# Side-chain substitutions in a minibinder against the nitrite reductase small subunit

## The starting design

The starting design is a largely helical, 68-residue minibinder with no reliably modelled position on its target, the nitrite reductase (NADH) small subunit. All structures are computed, and each effect comes from comparing predicted interfaces rather than from measurement.

Target sequence: MSFEKICHINDIIPGTGVCALVNGEQVAVFRPTEAEAVLAISNTDPYFQSNVLSRGLICEHQGELWVASPLKKQRFNLSTGLCMEDAQFSVKAYRAQVVNGDVEIAA

Starting binder sequence: MSEIEKELLAFIEEVRKDDPKLAKKIRKFWDEELKPMKDQEEKDEHIRTFIAFFGWDRSGGYRREREV

A model of the two together, with the target as the first chain:
Amino acid sequence: MSFEKICHINDIIPGTGVCALVNGEQVAVFRPTEAEAVLAISNTDPYFQSNVLSRGLICEHQGELWVASPLKKQRFNLSTGLCMEDAQFSVKAYRAQVVNGDVEIAA
Amino acid sequence: MSEIEKELLAFIEEVRKDDPKLAKKIRKFWDEELKPMKDQEEKDEHIRTFIAFFGWDRSGGYRREREV
Repeated sequence: MSFEKICHINDIIPGTGVCALVNGEQVAVFRPTEAEAVLAISNTDPYFQSNVLSRGLICEHQGELWVASPLKKQRFNLSTGLCMEDAQFSVKAYRAQVVNGDVEIAA
Repeated sequence: MSEIEKELLAFIEEVRKDDPKLAKKIRKFWDEELKPMKDQEEKDEHIRTFIAFFGWDRSGGYRREREV
């Protein structure tokens, strides 16, 4: 298990996400605020097997951050990958960090 | 049926050529959740968003962000 640099933090507009292939896995990486901090989950929508979660809307619920898939609007916890509407469709969460401006993911 | 609804049905058939299991899932979503929506503008907007994001993914959008 090792971190791979995928981009610089300035490549991610605050409030949005980007996607990357990390060790063959489709990963969505989100920058929720202006801070140099990221959260990462699978980019693959589990209902349709489409790599679109990085394009979803980030929302807050009960102090935690989620992303709503653009396809069915199901919400995935950005820290755990839990699907709010149906836990059977939860996705993988990845360890993510920012070091000296470098966004790094462990897949 | 609206023009965007016809587009979705045509889109499903294009997907079926390459991935019949996925096309079946999209058809189920249409039958169970989209088609019964009462507000036509809301339904059409949801369908436009759905097609747009599938189109983006199928065009290789995510590859562009990782290309060196």

Every substitution is in the binder. Each design is made from, and compared with, the best design so far, called the parent.

## Helices 2 and 3 and the C-terminal region

The first design, p.Phe29Tyr, adds a hydroxyl to a helix 2 ring whose contacts are uncertain. The substitution leaves predicted binding unchanged. The pose stays unresolved, though the similarity of the two rings may explain the tolerance.

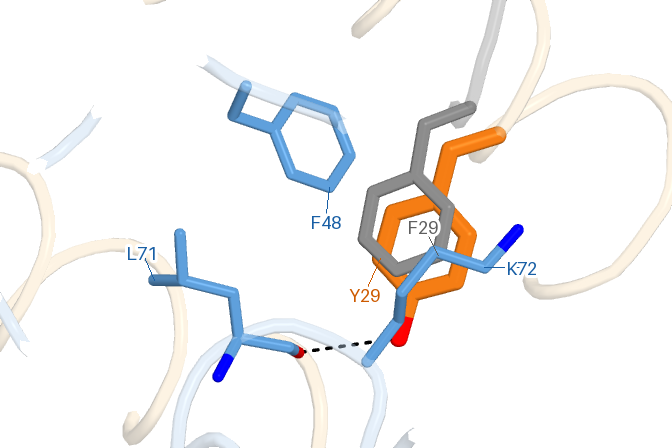
The p.Phe29Tyr site with target Phe48, Leu71 and Lys72; close-ups show the old side chain in gray, the new one in orange and target residues in blue. Dashes in these pictures mark polar contacts in a single prediction; some don't hold up in repeat predictions, and the text doesn't count them.

At the same position, p.Phe29Leu replaces the ring with a smaller, branched hydrocarbon. Once it is in the sequence, affinity is expected to be lower. No contacts can be assigned, but hydrophobicity alone seems insufficient here.

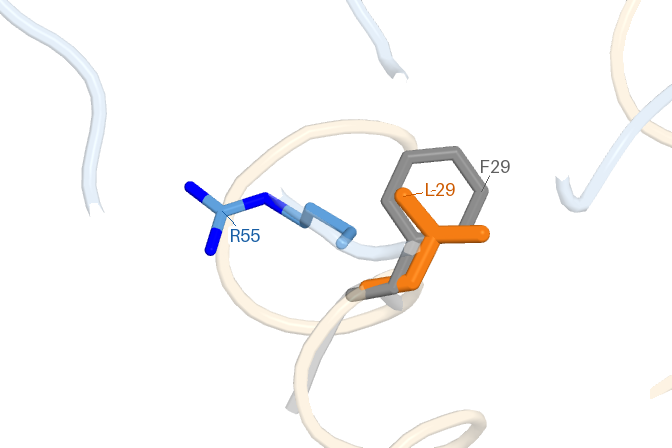
The p.Phe29Leu site with target Arg55, the parent overlaid on the new pose.

In the C-terminal loop, p.Arg66Met removes a positive charge while keeping a long side chain. When it is introduced, the modelled complex is about as tight as before. The binder still has no settled position, and the charge appears dispensable in this background.

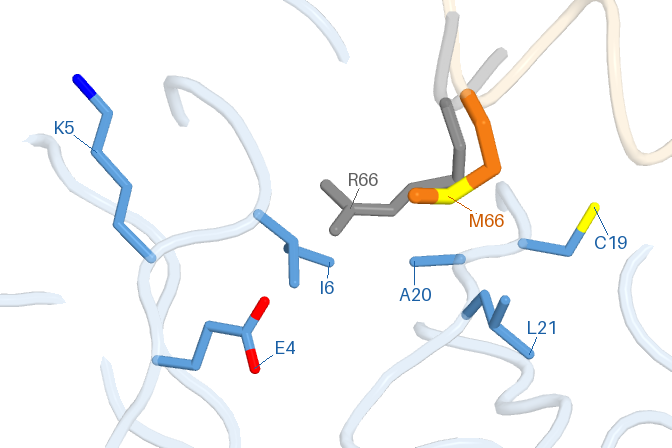
The p.Arg66Met site with target Glu4 to Ile6 and Cys19 to Leu21.

Back in helix 2, p.Phe29Gln exchanges the ring for a flexible, polar amide. This weakens predicted binding. Together with the leucine and tyrosine designs, it suggests a preference for an aromatic residue, although no dependable pose shows why.

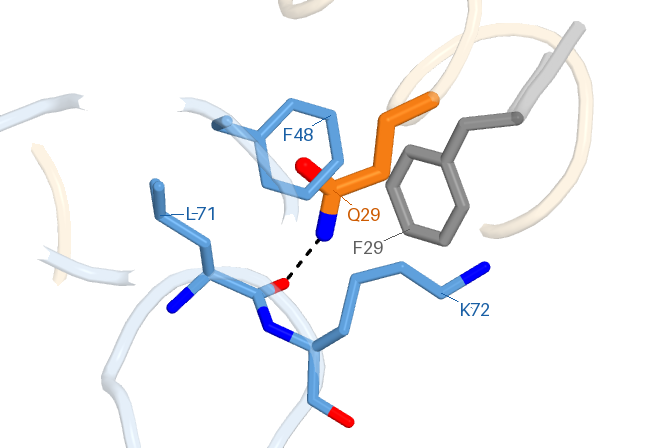
The p.Phe29Gln site with target Phe48, Leu71 and Lys72.

The substitution p.Arg66Lys keeps the loop residue's charge but carries it on an amine. With lysine in the sequence, expected affinity is unchanged. Placement remains uncertain, and neither replacement points to a need for arginine's guanidinium group.

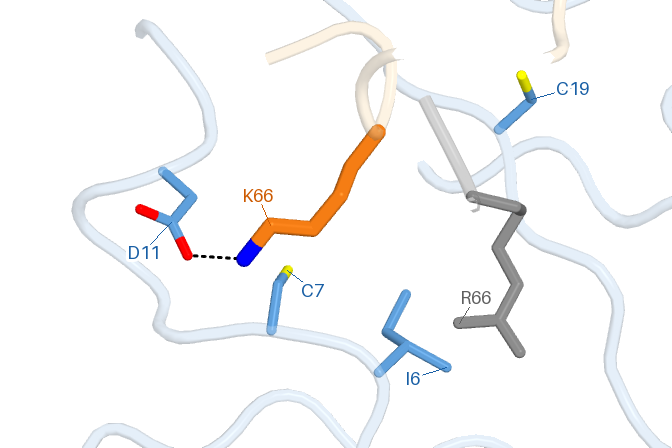
The p.Arg66Lys site with target Ile6, Cys7, Asp11 and Cys19, the parent overlaid on the new pose.

In helix 3, p.Phe53Tyr gives a polar tip to another ring with no established partners. When it is introduced, the complex is predicted to be no tighter or weaker. The hydroxyl seems tolerated but does not settle the pose.

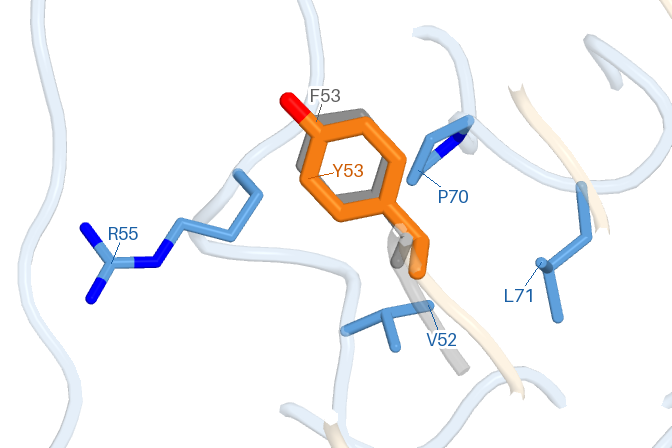
The p.Phe53Tyr site with target Val52, Arg55, Pro70 and Leu71.

The design carrying p.Ile26Trp puts a bulky indole in place of a compact helix 2 side chain. The change weakens computed binding. Crowding is a plausible cause, but the model is too uncertain to confirm it.

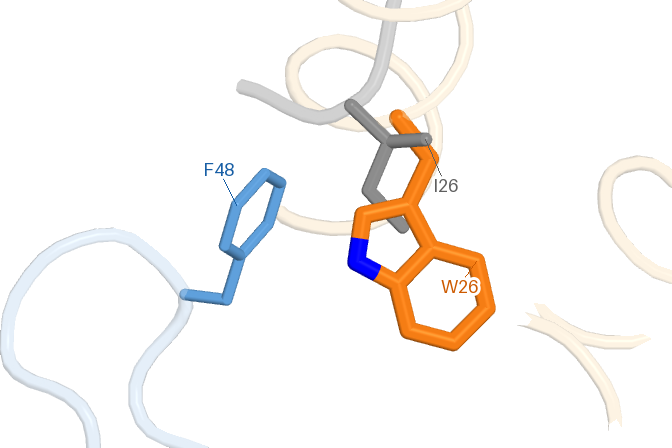
The p.Ile26Trp site with target Phe48.

One design combines p.Phe54Trp, which enlarges a helix 3 ring, with p.Glu65Ala, which removes a helix 4 charge. Once both are in the sequence, predicted affinity is lower. The contacts are unresolved, and neither substitution can be blamed alone.

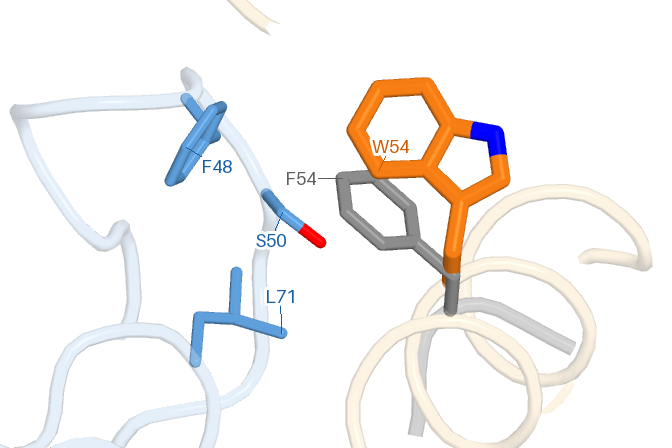
The p.Phe54Trp site with target Phe48, Ser50 and Leu71.

The substitution p.Phe54Asp replaces that helix 3 ring with a short carboxylate. When it is introduced, the modelled complex is weaker. Without a trustworthy pose, lost hydrophobic packing and aspartate's low helix propensity remain only possible explanations.

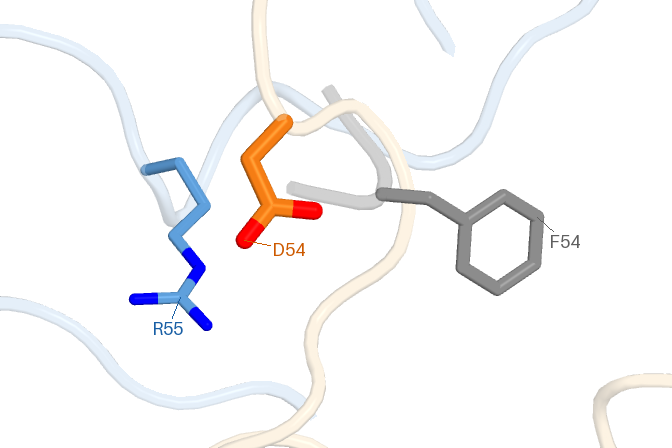
The p.Phe54Asp site with target Arg55, the parent overlaid on the new pose.

With the starting design still the parent, p.Leu22Ile moves a side-chain branch closer to the helix 2 backbone. This greatly strengthens predicted binding, and the design becomes the parent. A defined pose emerges, in which binder Ile22 only grazes target Phe48. So slight a contact does not explain the gain, which may arise from altered packing within the binder.

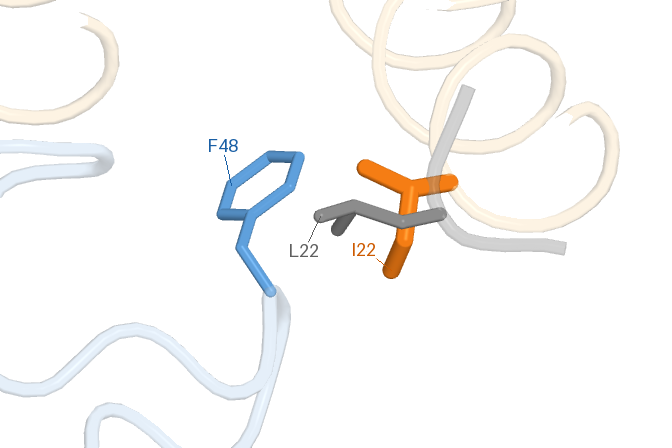
The p.Leu22Ile site with target Phe48.

## The C-terminal loop and helix 4

The substitution p.Glu67Tyr replaces a loop glutamate that makes marginal contact with target Cys19. Once it is in the sequence, expected affinity is higher, and the change is carried forward. Binder Tyr67 lies against target Ile6, Cys7, Asp11 and Val18 and forms backbone-to-backbone hydrogen bonds with target Cys19 and Leu21. Elsewhere, binder Lys25 gains a hydrogen bond to the backbone of target Tyr47, and binder Arg66 meets target Leu21. A ring probably suits this mostly nonpolar patch, with its neighbouring aspartate, better than an acid does, and may hold the loop along the target strand.

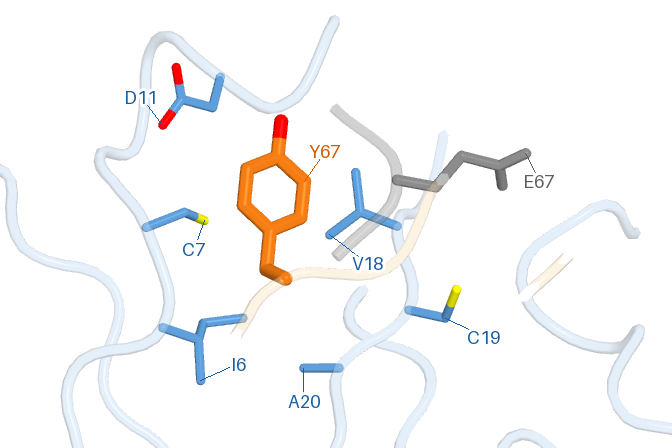
The p.Glu67Tyr site with target Ile6, Cys7, Asp11 and Val18 to Ala20, the parent overlaid on the new pose.

In helix 4, p.Tyr62Ala removes a ring that rests on target Gln26 and Asn51. When it is introduced, the predicted complex is tighter, making this design the parent. Binder Ala62 still touches target Asn51, while binder Trp56 and Arg66 gain contacts with target Val52 and Ala20, respectively. The smaller residue may let its neighbours settle closer.

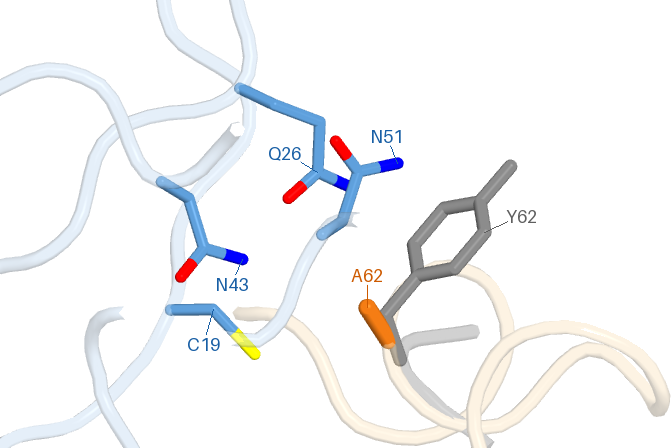
The p.Tyr62Ala site with target Cys19, Gln26, Asn43 and Asn51.

## The helices facing the target loops

The substitution p.Ala52Glu adds a charge at a helix 3 position with no consistent target contact. It leaves computed binding unchanged and is not retained. The glutamate also finds no steady partner, probably because it points away from the interface.

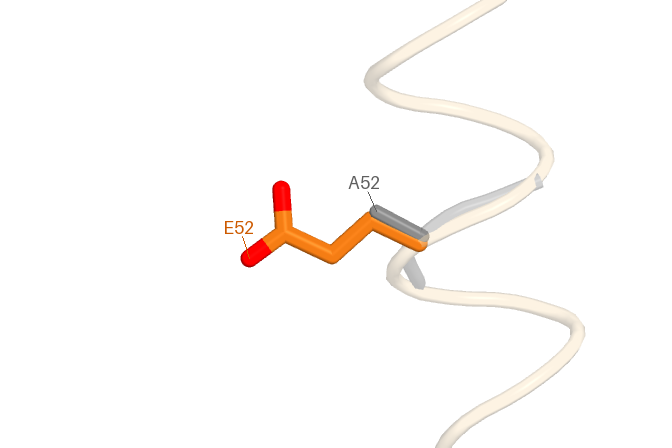
The p.Ala52Glu site, with no target residue near enough to draw.

Further along helix 3, p.Asp57Gln lengthens and neutralizes a residue that sits against target Ser50 and Asn51, hydrogen bonding to the former and to the backbone of the latter. With glutamine in place, predicted affinity is much lower. Binder Gln57 touches target Ser50, Asn51 and Val52 but makes neither hydrogen bond, and binder Tyr67 loses its backbone bond to target Leu21. Broader contact apparently cannot replace precise polar geometry.

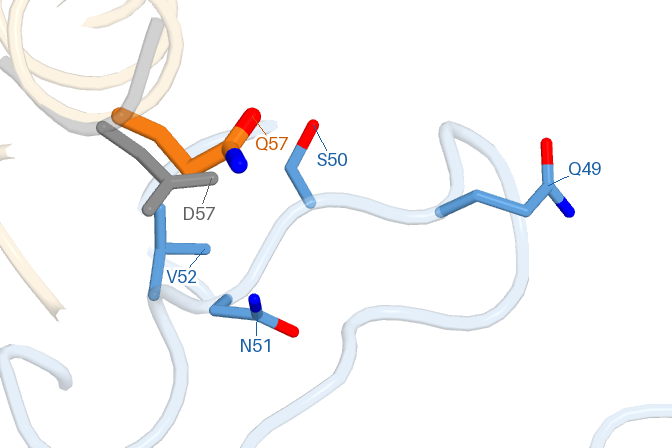
The p.Asp57Gln site with target Gln49, Ser50, Asn51 and Val52.

The alternative p.Asp57Ser puts a short hydroxyl side chain in place of the same hydrogen-bonded aspartate. When it is introduced, the modelled complex is far weaker, so aspartate stays. Binder Ser57 merely touches target Ser50. Binder Phe54 loses contact with that serine, as does binder Arg66 with target Ala20 and Leu21, although the backbone of binder Ala62 gains a hydrogen bond to target Gln26. Both replacements suggest that this target loop needs a carboxylate acceptor at aspartate's reach.

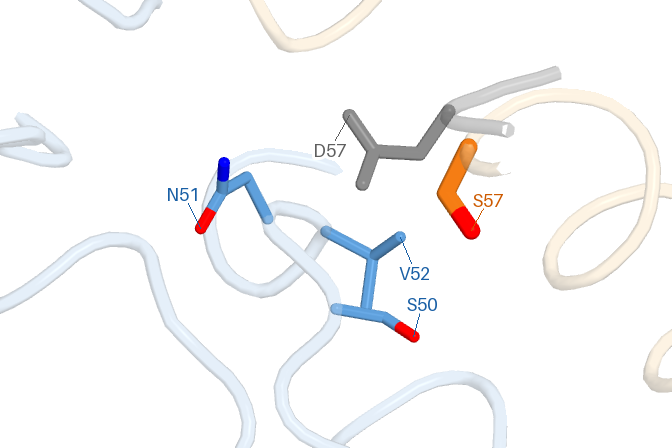
The p.Asp57Ser site with target Ser50, Asn51 and Val52.

Another design pairs p.Phe53Ala, removing a ring that lies on target Arg55 and Pro70, with p.Arg63Glu, reversing a helix 4 charge that brushes target Gln26. Together they strengthen predicted binding, and both enter the parent. Binder Ala53 contacts target Val52 and Pro70, while binder Glu63 remains at the fringe of target Gln26. Binder Phe29 now reaches target Leu71, although binder Trp56 and Ala62 part from target Val52 and Asn51, respectively. Reduced bulk may reseat the helices, but the two substitutions' contributions cannot be separated.

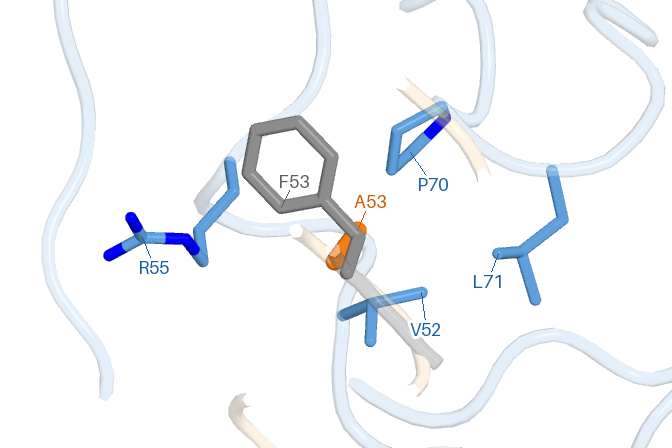
The p.Phe53Ala site with target Val52, Arg55, Pro70 and Leu71.

In helix 2, p.Lys25Thr is combined with p.Phe29Tyr. The parent's lysine touches target Phe48 and hydrogen bonds to target Gln49 and the Tyr47 backbone; its phenylalanine contacts target Phe48, Leu71 and Lys72. Once both substitutions are present, expected affinity is unchanged, and the parent stands. Binder Thr25 keeps only the Phe48 contact, and binder Ile22 reaches target Gln49. Binder Tyr29 stays against target Phe48 and Lys72 and hydrogen bonds to the backbone of target Leu71, while binder His46 loses its bond to that backbone. The gains and losses may cancel.

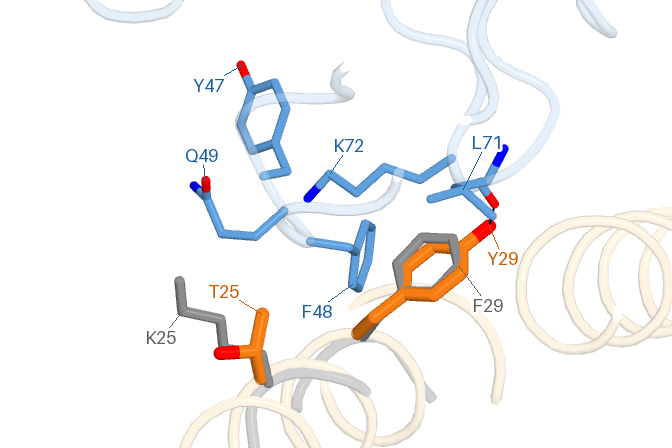
The p.Lys25Thr and p.Phe29Tyr sites with target Tyr47, Phe48, Gln49, Leu71 and Lys72.

In helix 3, p.Trp56Glu replaces an indole resting on target Arg55 with an acid. When it is introduced, the predicted complex is far weaker, and tryptophan is kept. Binder Glu56 does form a salt bridge with target Arg55. Binder Arg66 shifts, giving up packing against target Cys19 and Ala20 for contact with target Arg55 and hydrogen bonds to the target backbone at Gly17 and Cys19. Binder Lys25 loses its bond to target Gln49. A salt bridge, which costs desolvation, seems a poor substitute for a broad aromatic face against this arginine.

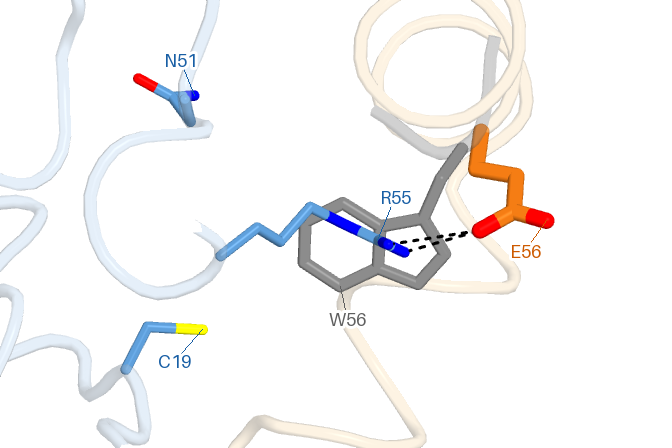
The p.Trp56Glu site with target Cys19, Asn51 and Arg55.

## The whole interface

The best design carries p.Leu22Ile, p.Phe53Ala, p.Tyr62Ala, p.Arg63Glu and p.Glu67Tyr. Its interface is confidently modelled, and its predicted binding is far stronger than that of the starting design.

Final binder sequence: MSEIEKELLAFIEEVRKDDPKIAKKIRKFWDEELKPMKDQEEKDEHIRTFIAAFGWDRSGGAERERYV

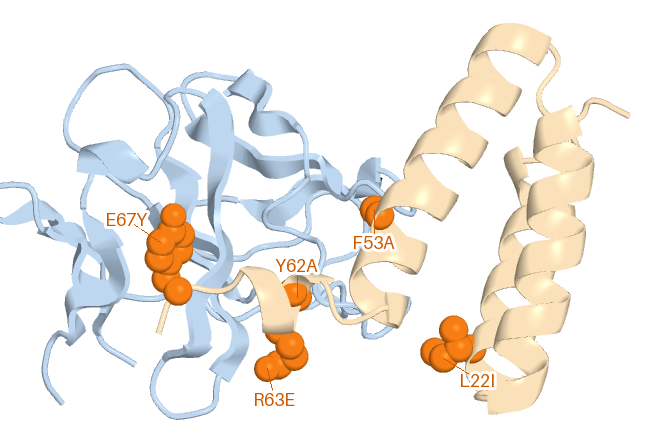
The final complex, with the target in pale blue, the binder in pale orange and side chains that differ from the start as orange spheres.

The predictions favor a hydrophobic binder face over target Phe48 and Leu71, built from Ile22, Ile26, Phe50, Phe54 and an aromatic residue at position 29. Around it, binder Lys25 and His46 hydrogen bond to the target backbone, and binder Glu33 forms a salt bridge with target Lys72. The clearest preferences are for isoleucine at binder position 22, tryptophan at 56 against target Arg55, aspartate at 57 beside target Ser50 and Asn51, and tyrosine at 67 along the target strands. Alanine is favored at binder position 62, and at 53 when paired with Glu63.

The predictions argue against nonaromatic residues at binder position 29, great bulk at 26, an acid at 54 or 56, and any loss of the hydrogen bonds at 57, even when a replacement offers new contacts.